Client: The target is the PTS EIIB type-3 domain-containing protein from Bacillota, and the binder is an antibody Fv, with residues numbered straight along each chain.
Target sequence: MKILLACNLGMSTSLLVEKIKEEAKKKNIDAEVDAVPFDKVALSVNQTDILLLGPQVRYLVNKFKDQFGDKIPVIEAMNMSDYALLKADNILRDAMDLYNKKK
Starting VH and VL: VH: QVHLVQSGSELKKPGASVKVSCKASGYSISSHQTKWVRQAPGQGLEWMGWISAFFGQTAYAQGFTGRFVFSLDTSVDTAFLEISSLKTEDTGIYYCATFVSEDSGGLSGGGDGKYVWGRGTLVTVSS VL: QSVLTQPPSASGTPGQSVNISCSGSSSKILSNAVYWYQQLPGTAPKLLIYRVFFRQSGVPDRFSGSKSDTSASLAISGLRSEDEADYYCATYDDNGTNMLFGGGTKLTVL

Predicted structure:
Amino acid sequence: MKILLACNLGMSTSLLVEKIKEEAKKKNIDAEVDAVPFDKVALSVNQTDILLLGPQVRYLVNKFKDQFGDKIPVIEAMNMSDYALLKADNILRDAMDLYNKKK
Amino acid sequence: QVHLVQSGSELKKPGASVKVSCKASGYSISSHQTKWVRQAPGQGLEWMGWISAFFGQTAYAQGFTGRFVFSLDTSVDTAFLEISSLKTEDTGIYYCATFVSEDSGGLSGGGDGKYVWGRGTLVTVSS
Amino acid sequence: QSVLTQPPSASGTPGQSVNISCSGSSSKILSNAVYWYQQLPGTAPKLLIYRVFFRQSGVPDRFSGSKSDTSASLAISGLRSEDEADYYCATYDDNGTNMLFGGGTKLTVL
């Protein structure tokens, strides 16, 4: 499974990626987790099962669904509080709930 | 209703140019990816590439990086395919297509929407 | 030198099941998602299956996709006469930005 974060890259994003990897491992989810700038998502569509947008760009979710919704099963914005507090367990749970509803 | 209206059939000689239009109805092309697919007579589908005004991105598939140009006029919600220096092997049906997401209340993922195809534009290149 | 290889034809009788295979190099199938398109006679194609398993909205659950190490398969159960069409598998190219179609399979329902 491949999880892609699209947000402003920085130390907070790198920490969140690592925490999501740790949560996936704890839950025995075989997941690759990475982050890219918003304009580089098109280069990663083949690898992406779950696209998580930074909450500051929630207003772009429908545009990302229009762009990539025929190829990426889950496209959603992260919860603001979970993102700010690096609650990777909540972020992963919510993403997996959407993914399993698609199956 | 969301649909794509393509321009009519074209008959051209080798060396000429053609411009196929693809007008969107019921949505704005500014936030969508317009895809182009070719089908030669009696043959399979060929992916040509896509264009999007979202981040100003264009991608041409291998074999379509030279004589083929995608463009958009977002003021009239129309995508264009221009083919220069036409060859007889360019004969075929040219489809435009897009995915339009369904606004189903927040947490829906991909695949919730309508995949829309134009009816195709036949381009015949014959001497 | 097609990247994706499909049998040129397949057939079945109403009510039965059919599988349409799609094969290529093991690295391409393993690293790339697989998509399935249906083209009814005289019409534009439509997307059936995206990313190996997921059905496009409105596609019946008798259509299903699967993938192994070296191949992908479209299964159609409860075959109906309206399923007679050309079926194309597709995957991403090496750059991951464009699709590549298989040669197509003509399904005949007898």
């Amino acid at each position: 499974m491949k999880i892609l974060l699209a947000c402003n890259l920085g130390m907070s994003t790198s920490l969140l990626v690592e925490k999501i990897k740790e949560e996936a491992k704890k839950k025995n989810i075989d997941a690759e987790v990475d982050a890219v700038p918003f304009d580089k998502v098109a280069l990663s569509v083949n690898q992406t099962d779950i696209l998580l947008l930074g909450p500051q760009v929630r207003y772009l979710v429908n545009k990302f669904k229009d762009q990539f919704g025929d190829k990426i099963p889950v496209i959603e914005a992260m919860n603001m509080s979970d993102y700010a507090l690096l609650k990777a367990d909540n972020i992963l749970r919510d993403a997996m709930d959407l993914y399993n509803k698609k199956k | 209703q969301v649909h794509l209206v393509q321009s009519g059939s074209e008959l051209k000689k080798p060396g000429a140019s053609v411009k196929v239009s693809c007008k969107a109805s019921g949505y704005s092309i500014s936030s969508h990816q317009t895809k182009w697919v070719r089908q030669a007579p009696g043959q399979g589908l060929e992916w040509m590439g896509w264009i999007s005004a979202f981040f100003g991105q264009t991608a041409y598939a291998q074999g379509f990086t030279g004589r083929f140009v995608f463009s958009l006029d977002t003021s009239v919600d129309t995508a264009f395919l221009e083919i220069s220096s036409l060859k007889t092997e360019d004969t075929g049906i040219y489809y435009c297509a897009t995915f339009v997401s369904e606004d189903s209340g927040g947490l829906s993922g991909g695949g919730d929407g309508k995949y829309v195809w134009g009816r195709g534009t036949l381009v015949t290149v014959s001497s | 030198q097609s990247v994706l290889t499909q049998p040129p034809s397949a057939s079945g009788t109403p009510g039965q099941s059919v599988n349409i295979s799609c094969s290529g190099s093991s690295s391409k199938i393993l690293s790339n998602a697989v998509y399935w398109y249906q083209q009814l006679p005289g019409t534009a194609p439509k997307l059936l299956i995206y990313r190996v398993f997921f059905r496009q909205s409105g596609v019946p659950d008798r259509f299903s996709g699967s993938k192994s190490d070296t191949s992908a398969s479209l299964a159609i159960s409860g075959l109906r006469s309206e399923d007679e069409a050309d079926y194309y598998c597709a995957t991403y190219d090496d750059n991951g930005t464009n699709m590549l179609f298989g040669g197509g399979t003509k399904l005949t329902v007898l």

Consultant: Every structure here is modelled, and every outcome rests on computed interface predictions, not on measured affinities.

Client: Round one pairs two VL changes, L30G/Y92W, in CDR-L1 and CDR-L3. What do the old residues touch?

Consultant: Leu30 has no steady contact with the target. Tyr92 packs against the target's Asn46 and Lys71. The pair is predicted to be tolerated, with no real shift either way, so the starting design stays the best so far. Trp92 packs on the same two residues, and Gly30 touches nothing, as before. One large aromatic ring probably does much the same job as the other here.

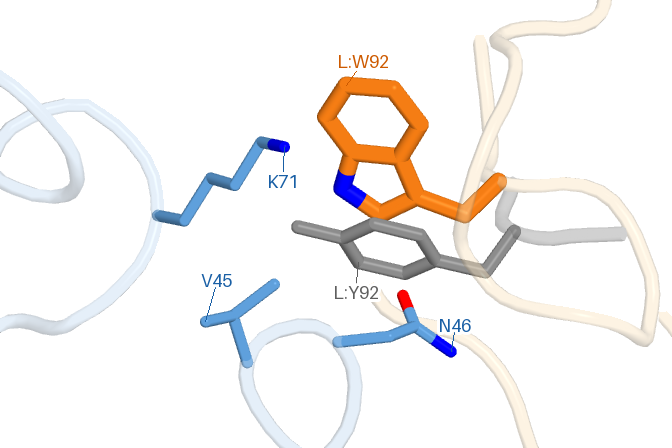
VL Y92W beside target residues Val45, Asn46 and Lys71, with the old side chain in gray, the new one in orange and the target in blue. Throughout, dashed lines are the polar contacts of just the one model drawn; some don't hold up in repeat predictions, and the text doesn't count them.

Client: Round two is a single change in CDR-H3, VH S101Y. What does the serine do?

Consultant: Ser101 sits over a target helix, packing on Lys65 and Asp66. Both its backbone and its side chain hydrogen-bond to Asp66. Replacing it with tyrosine is predicted to be tolerated, and the best design so far does not change. Tyr101 keeps the backbone bond, loses the side-chain one and reaches Asn62 as well. The wider packing may make up for the lost hydrogen bond.

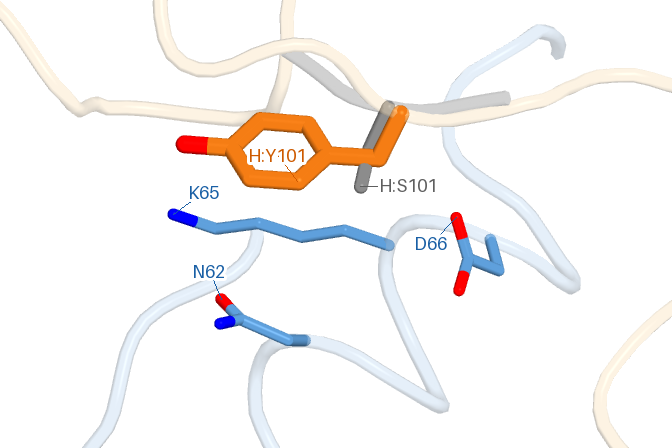
VH S101Y beside target residues Asn62, Lys65 and Asp66.

Client: Round three changes both chains: VH K35I in CDR-H1 and VL Y50H in the framework.

Consultant: Lys35 forms a salt bridge with the target's Asp70, though it also lies near the like-charged Lys71. Tyr50 packs on Asp70, Lys71 and Pro73. Together the changes are predicted to be severely damaging, and they are dropped. The model no longer places the binder reliably, so there are no new contacts to read. Isoleucine cannot form a salt bridge with Asp70, which may be part of the trouble, but the round does not separate the two changes.

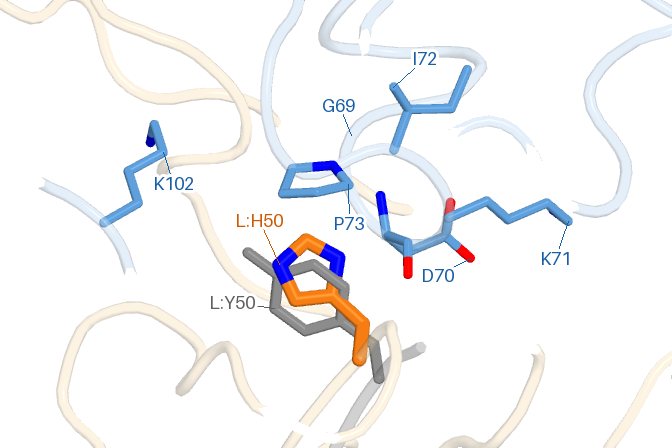
VL Y50H beside target residues Gly69, Asp70, Lys71, Ile72, Pro73 and Lys102.

Client: Round four returns to the serine over the helix, this time with VH S101R. The old contacts are the same as in round two?

Consultant: Yes: packing on Lys65 and Asp66, plus hydrogen bonds to Asp66 from backbone and side chain. Arginine is predicted to be tolerated, about level with the best design so far, which stays as it is. Arg101 packs on Asn62, Lys65 and Asp66, keeps the backbone bond and adds a salt bridge with Asp66. Opposite charges suit each other there, yet the contacts do not explain why the prediction fails to improve.

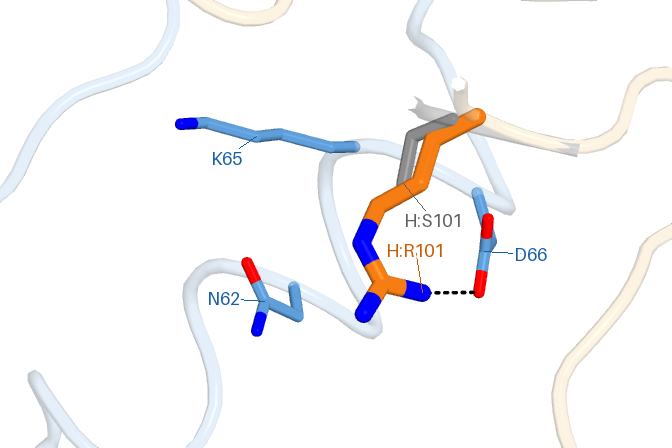
VH S101R beside target residues Asn62, Lys65 and Asp66.

Client: Round five makes two changes in CDR-H3, VH F99Y/Y115T. What is at stake?

Consultant: Phe99 packs on the target's Gly69 and Asp70, and Tyr115 also packs on Asp70. The pair is predicted to be advantageous, and both changes are carried forward. Tyr99 now covers Lys65 and Asp66 as well as Gly69 and Asp70, while Thr115 has only slight contact with Asp70. Tyrosine's polar hydroxyl may suit this charged surface better than plain phenylalanine, but the gain belongs to the pair.

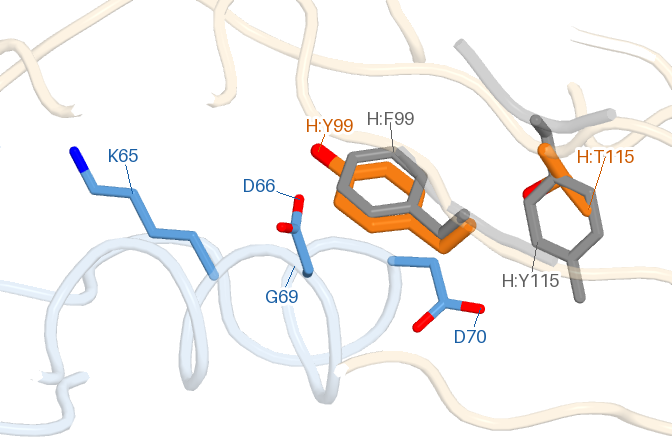
VH F99Y/Y115T beside target residues Lys65, Asp66, Gly69 and Asp70.

Client: Round six combines VH F54L in CDR-H2 with VL Y50F/Y92W. What do those three positions hold?

Consultant: Phe54 packs on Lys63, Phe64 and Gln67 of the target. Tyr50 lies on Asp70, Lys71 and Pro73, and Tyr92 now rests on Asn46 alone. The trio is predicted to be advantageous, and all three changes join the best design so far. Leu54 and Phe50 keep the contacts of the residues they replace, and Trp92 covers Lys71 in addition to Asn46. Tryptophan's larger surface may help, though Y92W was merely tolerated alongside L30G, and nothing here isolates one change.

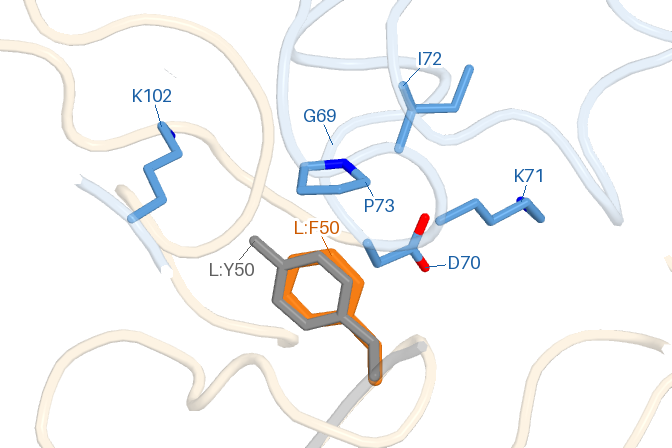
VL Y50F beside target residues Gly69, Asp70, Lys71, Ile72, Pro73 and Lys102.

Client: Round seven tries VH Q33R in CDR-H1 and takes VL position 50 back to tyrosine, F50Y.

Consultant: Gln33 hydrogen-bonds to the target's Lys71, and Phe50 packs on Asp70, Lys71 and Pro73. This pair is predicted to be damaging, and neither change is kept. Arg33 loses the bond to Lys71 and packs on Phe68 instead, whereas Tyr50 makes the same contacts as Phe50. A positive arginine is a poor match for a positive lysine, which may account for some of the drop.

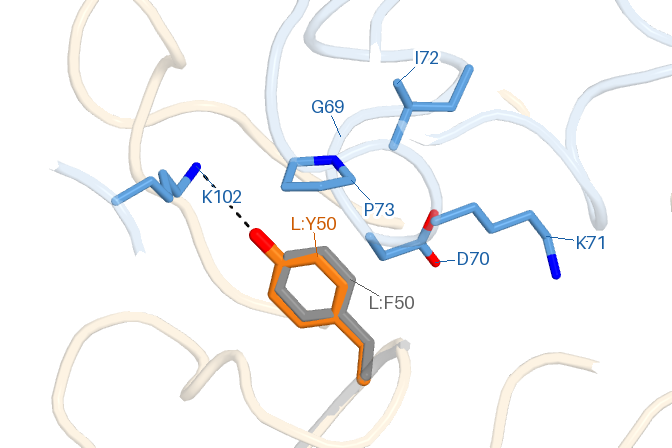
VL F50Y beside target residues Gly69, Asp70, Lys71, Ile72, Pro73 and Lys102.

Client: Round eight is VH S108N, again in CDR-H3. Is that serine doing much?

Consultant: Only a little: it lies loosely near the target's Lys65, Ile75, Glu76 and Lys102. Asparagine is predicted to be tolerated, leaving the best design so far in place. Asn108 is just as loosely placed, near Glu76, Leu98 and Lys102. With so little contact before or after, a small polar swap probably has little to alter.

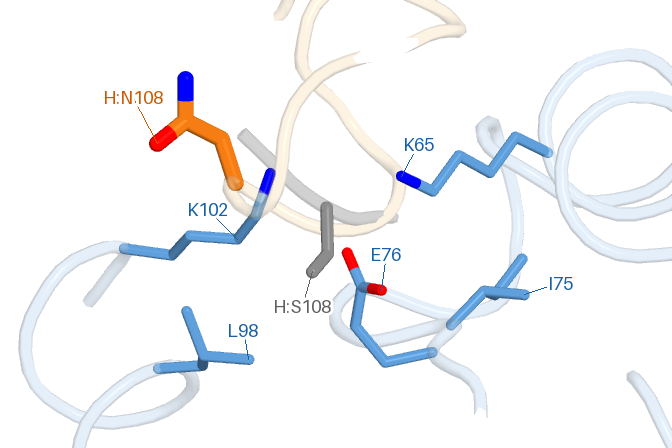
VH S108N beside target residues Lys65, Ile75, Glu76, Leu98 and Lys102.

Client: Round nine has VH S30T/Q33R in CDR-H1 together with VL F50Y.

Consultant: Ser30 makes no steady contact. Gln33 again bonds to Lys71, and Phe50 covers Asp70, Lys71 and Pro73. The set is predicted to be damaging and is not carried forward. Thr30 also touches nothing, and Tyr50 matches Phe50's contacts. Arg33 packs on Gln67 and Phe68 but sits close to Lys71, where repulsion between like charges is a plausible cost. Since Q33R and F50Y have only been tried together, their effects remain tangled.

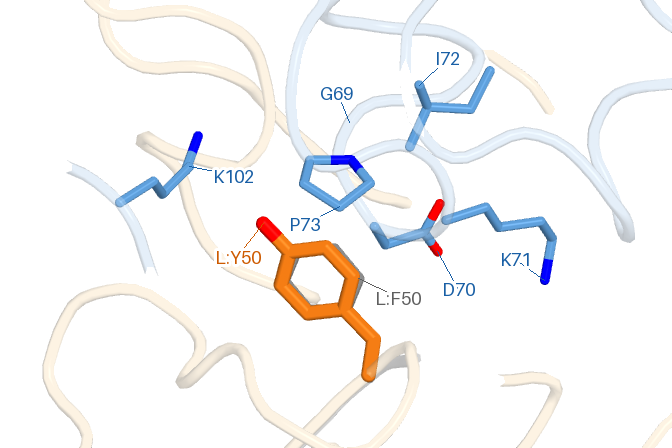
VL F50Y beside target residues Gly69, Asp70, Lys71, Ile72, Pro73 and Lys102.

Client: Round ten changes one CDR-H2 residue, VH S52T. What does the serine contribute?

Consultant: A hydrogen bond to the side chain of the target's Gln67. Threonine is predicted to be tolerated, so the best design so far stands. Thr52 keeps that bond and also packs on Gln67. Both residues carry a hydroxyl, which probably explains why so little changes.

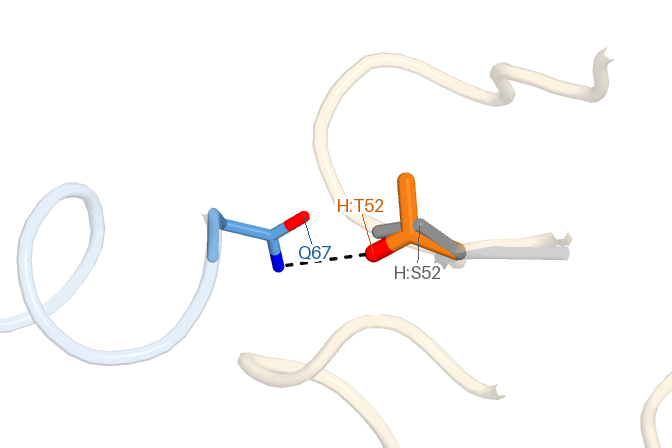
VH S52T beside target residue Gln67.

Client: Round eleven makes three VH changes, Q57N/Y99K/D112E, one in CDR-H2 and two in CDR-H3.

Consultant: Gln57's side chain hydrogen-bonds to the backbone of the target's Asp39. Tyr99 packs on Asp66, Gly69 and Asp70, and Asp112 forms a salt bridge with Lys102. The combination is predicted to be severely damaging, and all three changes are discarded. The modelled binding arrangement becomes too uncertain to list new contacts. Lysine lacks tyrosine's aromatic ring, one possible cause, but the changes cannot be judged separately.

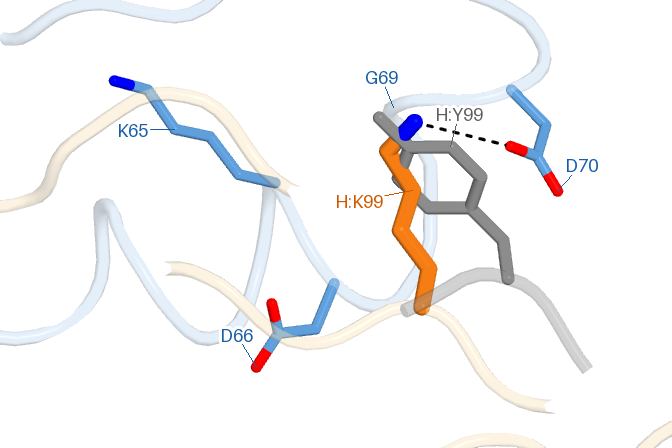
VH Y99K beside target residues Lys65, Asp66, Gly69 and Asp70.

Client: Round twelve joins VH Y99I/G110L in CDR-H3 with VL F54L in CDR-L2.

Consultant: Tyr99 has the contacts just described. Gly110 pairs backbone to backbone with the target's Pro73, and its backbone also bonds to Lys102. VL Phe54 packs on Pro73, Tyr99, Lys102 and Lys103 of the target. The trio is predicted to be severely damaging and goes no further. Again, the model offers no dependable placement. Glycine has no side chain, so leucine's bulk may crowd that close backbone pairing; the other two changes could matter as well.

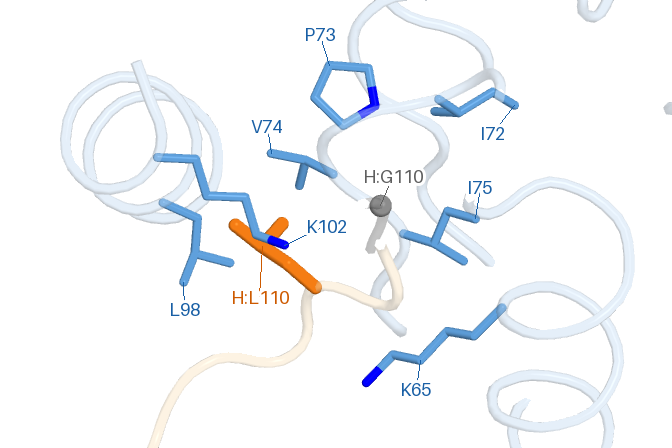
VH G110L, laid onto the earlier design's pose, beside target residues Lys65, Ile72, Pro73, Val74, Ile75, Leu98 and Lys102.

Client: Round thirteen is VH Q33S/L107F with VL R51L. What do the originals touch?

Consultant: Gln33 bonds to Lys71, and Leu107 only grazes Lys65. VL Arg51, in CDR-L2, does far more: its side chain hydrogen-bonds to the backbone of the target's Asn46, forms a salt bridge with Asp49 and packs on Lys71 and Pro73. The set is predicted to be severely damaging, and the best design so far is unchanged. No new contacts can be trusted. Uncharged leucine cannot replace the salt bridge to Asp49, a likely loss, though not one this round isolates.

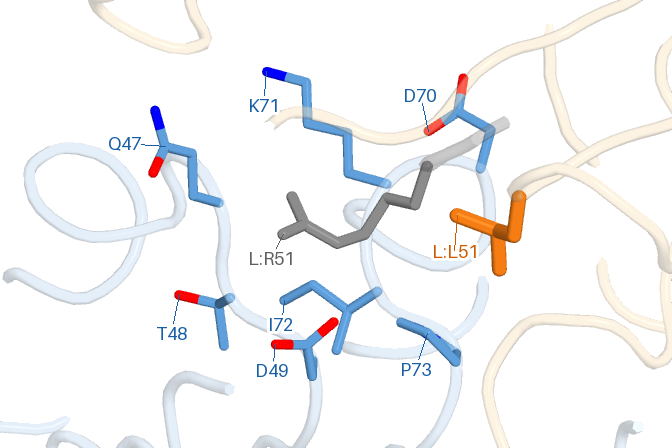
VL R51L beside target residues Gln47, Thr48, Asp49, Asp70, Lys71, Ile72 and Pro73.

Client: Round fourteen repeats VH S101R, now on the updated design. What does Ser101 touch in this setting?

Consultant: Just one thing: its backbone hydrogen-bonds to the target's Asp66. This time arginine is predicted to be advantageous, and it is carried forward. Arg101 packs on Asn62 and Lys65 and forms a salt bridge with Asp66. That attraction between opposite charges is a reasonable source of the gain. It formed in round four too, however, and the contacts do not show why it pays off only in the newer design.

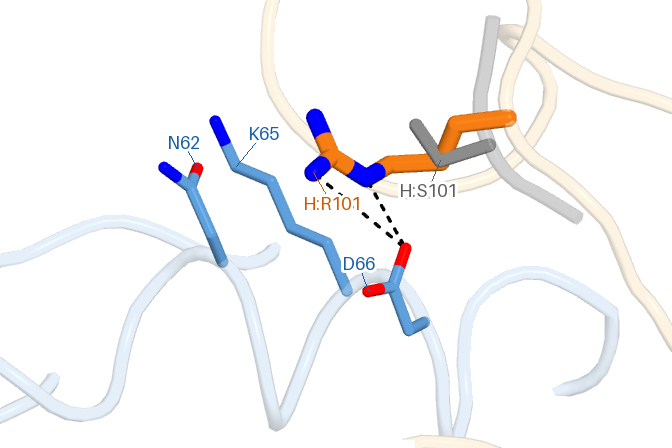
VH S101R beside target residues Asn62, Lys65 and Asp66.

Client: Round fifteen strips a CDR-H2 side chain with VH F55G. What does the phenylalanine cover?

Consultant: It packs on Phe38, Asp39 and Phe64 of the target. Glycine is predicted to be damaging, and Phe55 is retained. Gly55 has no steady contact, and its neighbors loosen too: VH Trp50 no longer packs on Ala42, and Leu54 lets go of Lys63 and Phe64. Losing a large aromatic side chain against two target phenylalanines probably costs buried greasy surface. As the only change, F55G carries this result alone.

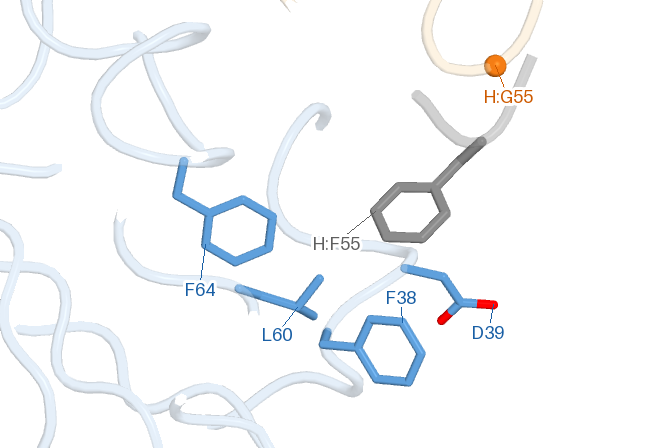
VH F55G beside target residues Phe38, Asp39, Leu60 and Phe64.

Client: Round sixteen tests the same position with VH F55T, alongside D112L in CDR-H3.

Consultant: Phe55 has the contacts just given, and Asp112 holds its salt bridge with Lys102. The pair is predicted to be damaging, and neither change is adopted. Thr55 makes no steady contact. Leu112 packs on Pro73 and Lys102 but has no charge to offer the lysine. Trp50 loses Ala42 again, and Gln57 loses its bond to Asp39. Threonine is probably too small to fill phenylalanine's place, although D112L may share the blame.

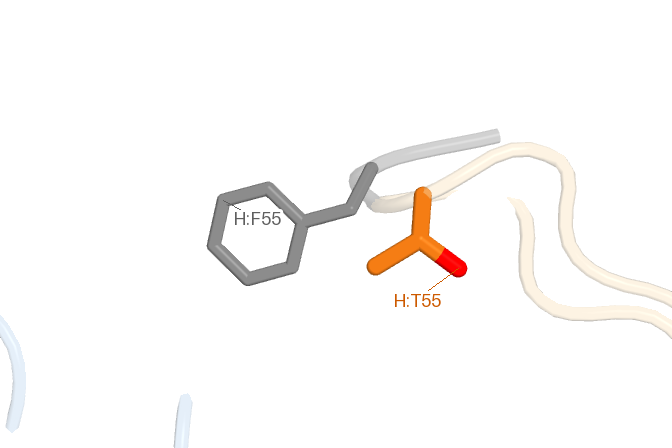
VH F55T, with the old binder laid onto the new pose and no target residue close enough to be drawn.

Client: Which design finishes as the overall best?

Consultant: The one from round fourteen, predicted to be far better than the start. It carries VH F54L/F99Y/S101R/Y115T and VL Y50F/Y92W.
Final VH and VL: VH: QVHLVQSGSELKKPGASVKVSCKASGYSISSHQTKWVRQAPGQGLEWMGWISALFGQTAYAQGFTGRFVFSLDTSVDTAFLEISSLKTEDTGIYYCATYVREDSGGLSGGGDGKTVWGRGTLVTVSS VL: QSVLTQPPSASGTPGQSVNISCSGSSSKILSNAVYWYQQLPGTAPKLLIFRVFFRQSGVPDRFSGSKSDTSASLAISGLRSEDEADYYCATWDDNGTNMLFGGGTKLTVL

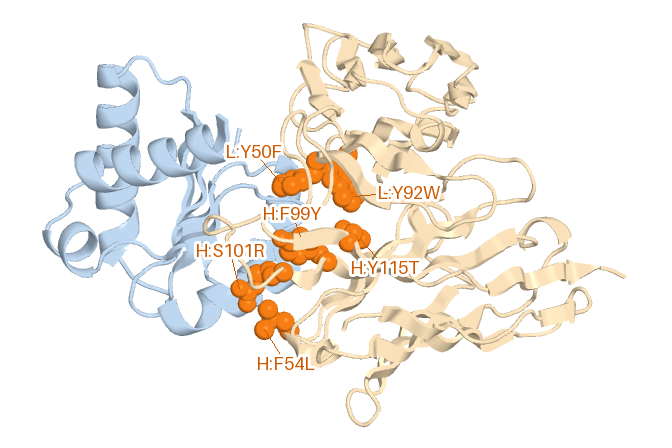
The whole final complex, with the target in pale blue, the binder in pale orange and the side chains that differ from the start as orange spheres.

Client: What, then, does this target want from a binder?

Consultant: The predictions favor a greasy, aromatic CDR-H2 tip. VH Phe55 has the clearest support, since glycine alone is damaging there and threonine fails in a pair. Leucine at VH 54 keeps its predecessor's contacts.

Over the helix, a positive side chain at VH 101 suits Asp66, with a benefit that depends on the rest of the design. At VH 99 an aromatic residue looks preferable: tyrosine arrives in a winning pair, while lysine and isoleucine appear only in failing sets.

Around Lys71, the predictions favor neutral glutamine at VH 33, and broad rings at VL 50 and VL 92. Arginine at VH 33 is best avoided, with the caution that it was always tried with VL F50Y.

Charge pairing also deserves protection: VH Lys35 with Asp70, VH Asp112 with Lys102, and VL Arg51 with Asp49. Every set that removes one of these charges does worse, though none tests it alone. The same doubt covers VH Gly110, where bulk is a risk, as well as VH Gln57 and VL Phe54.

VH 52 and VH 108 are more forgiving, accepting threonine and asparagine respectively with no predicted gain or loss.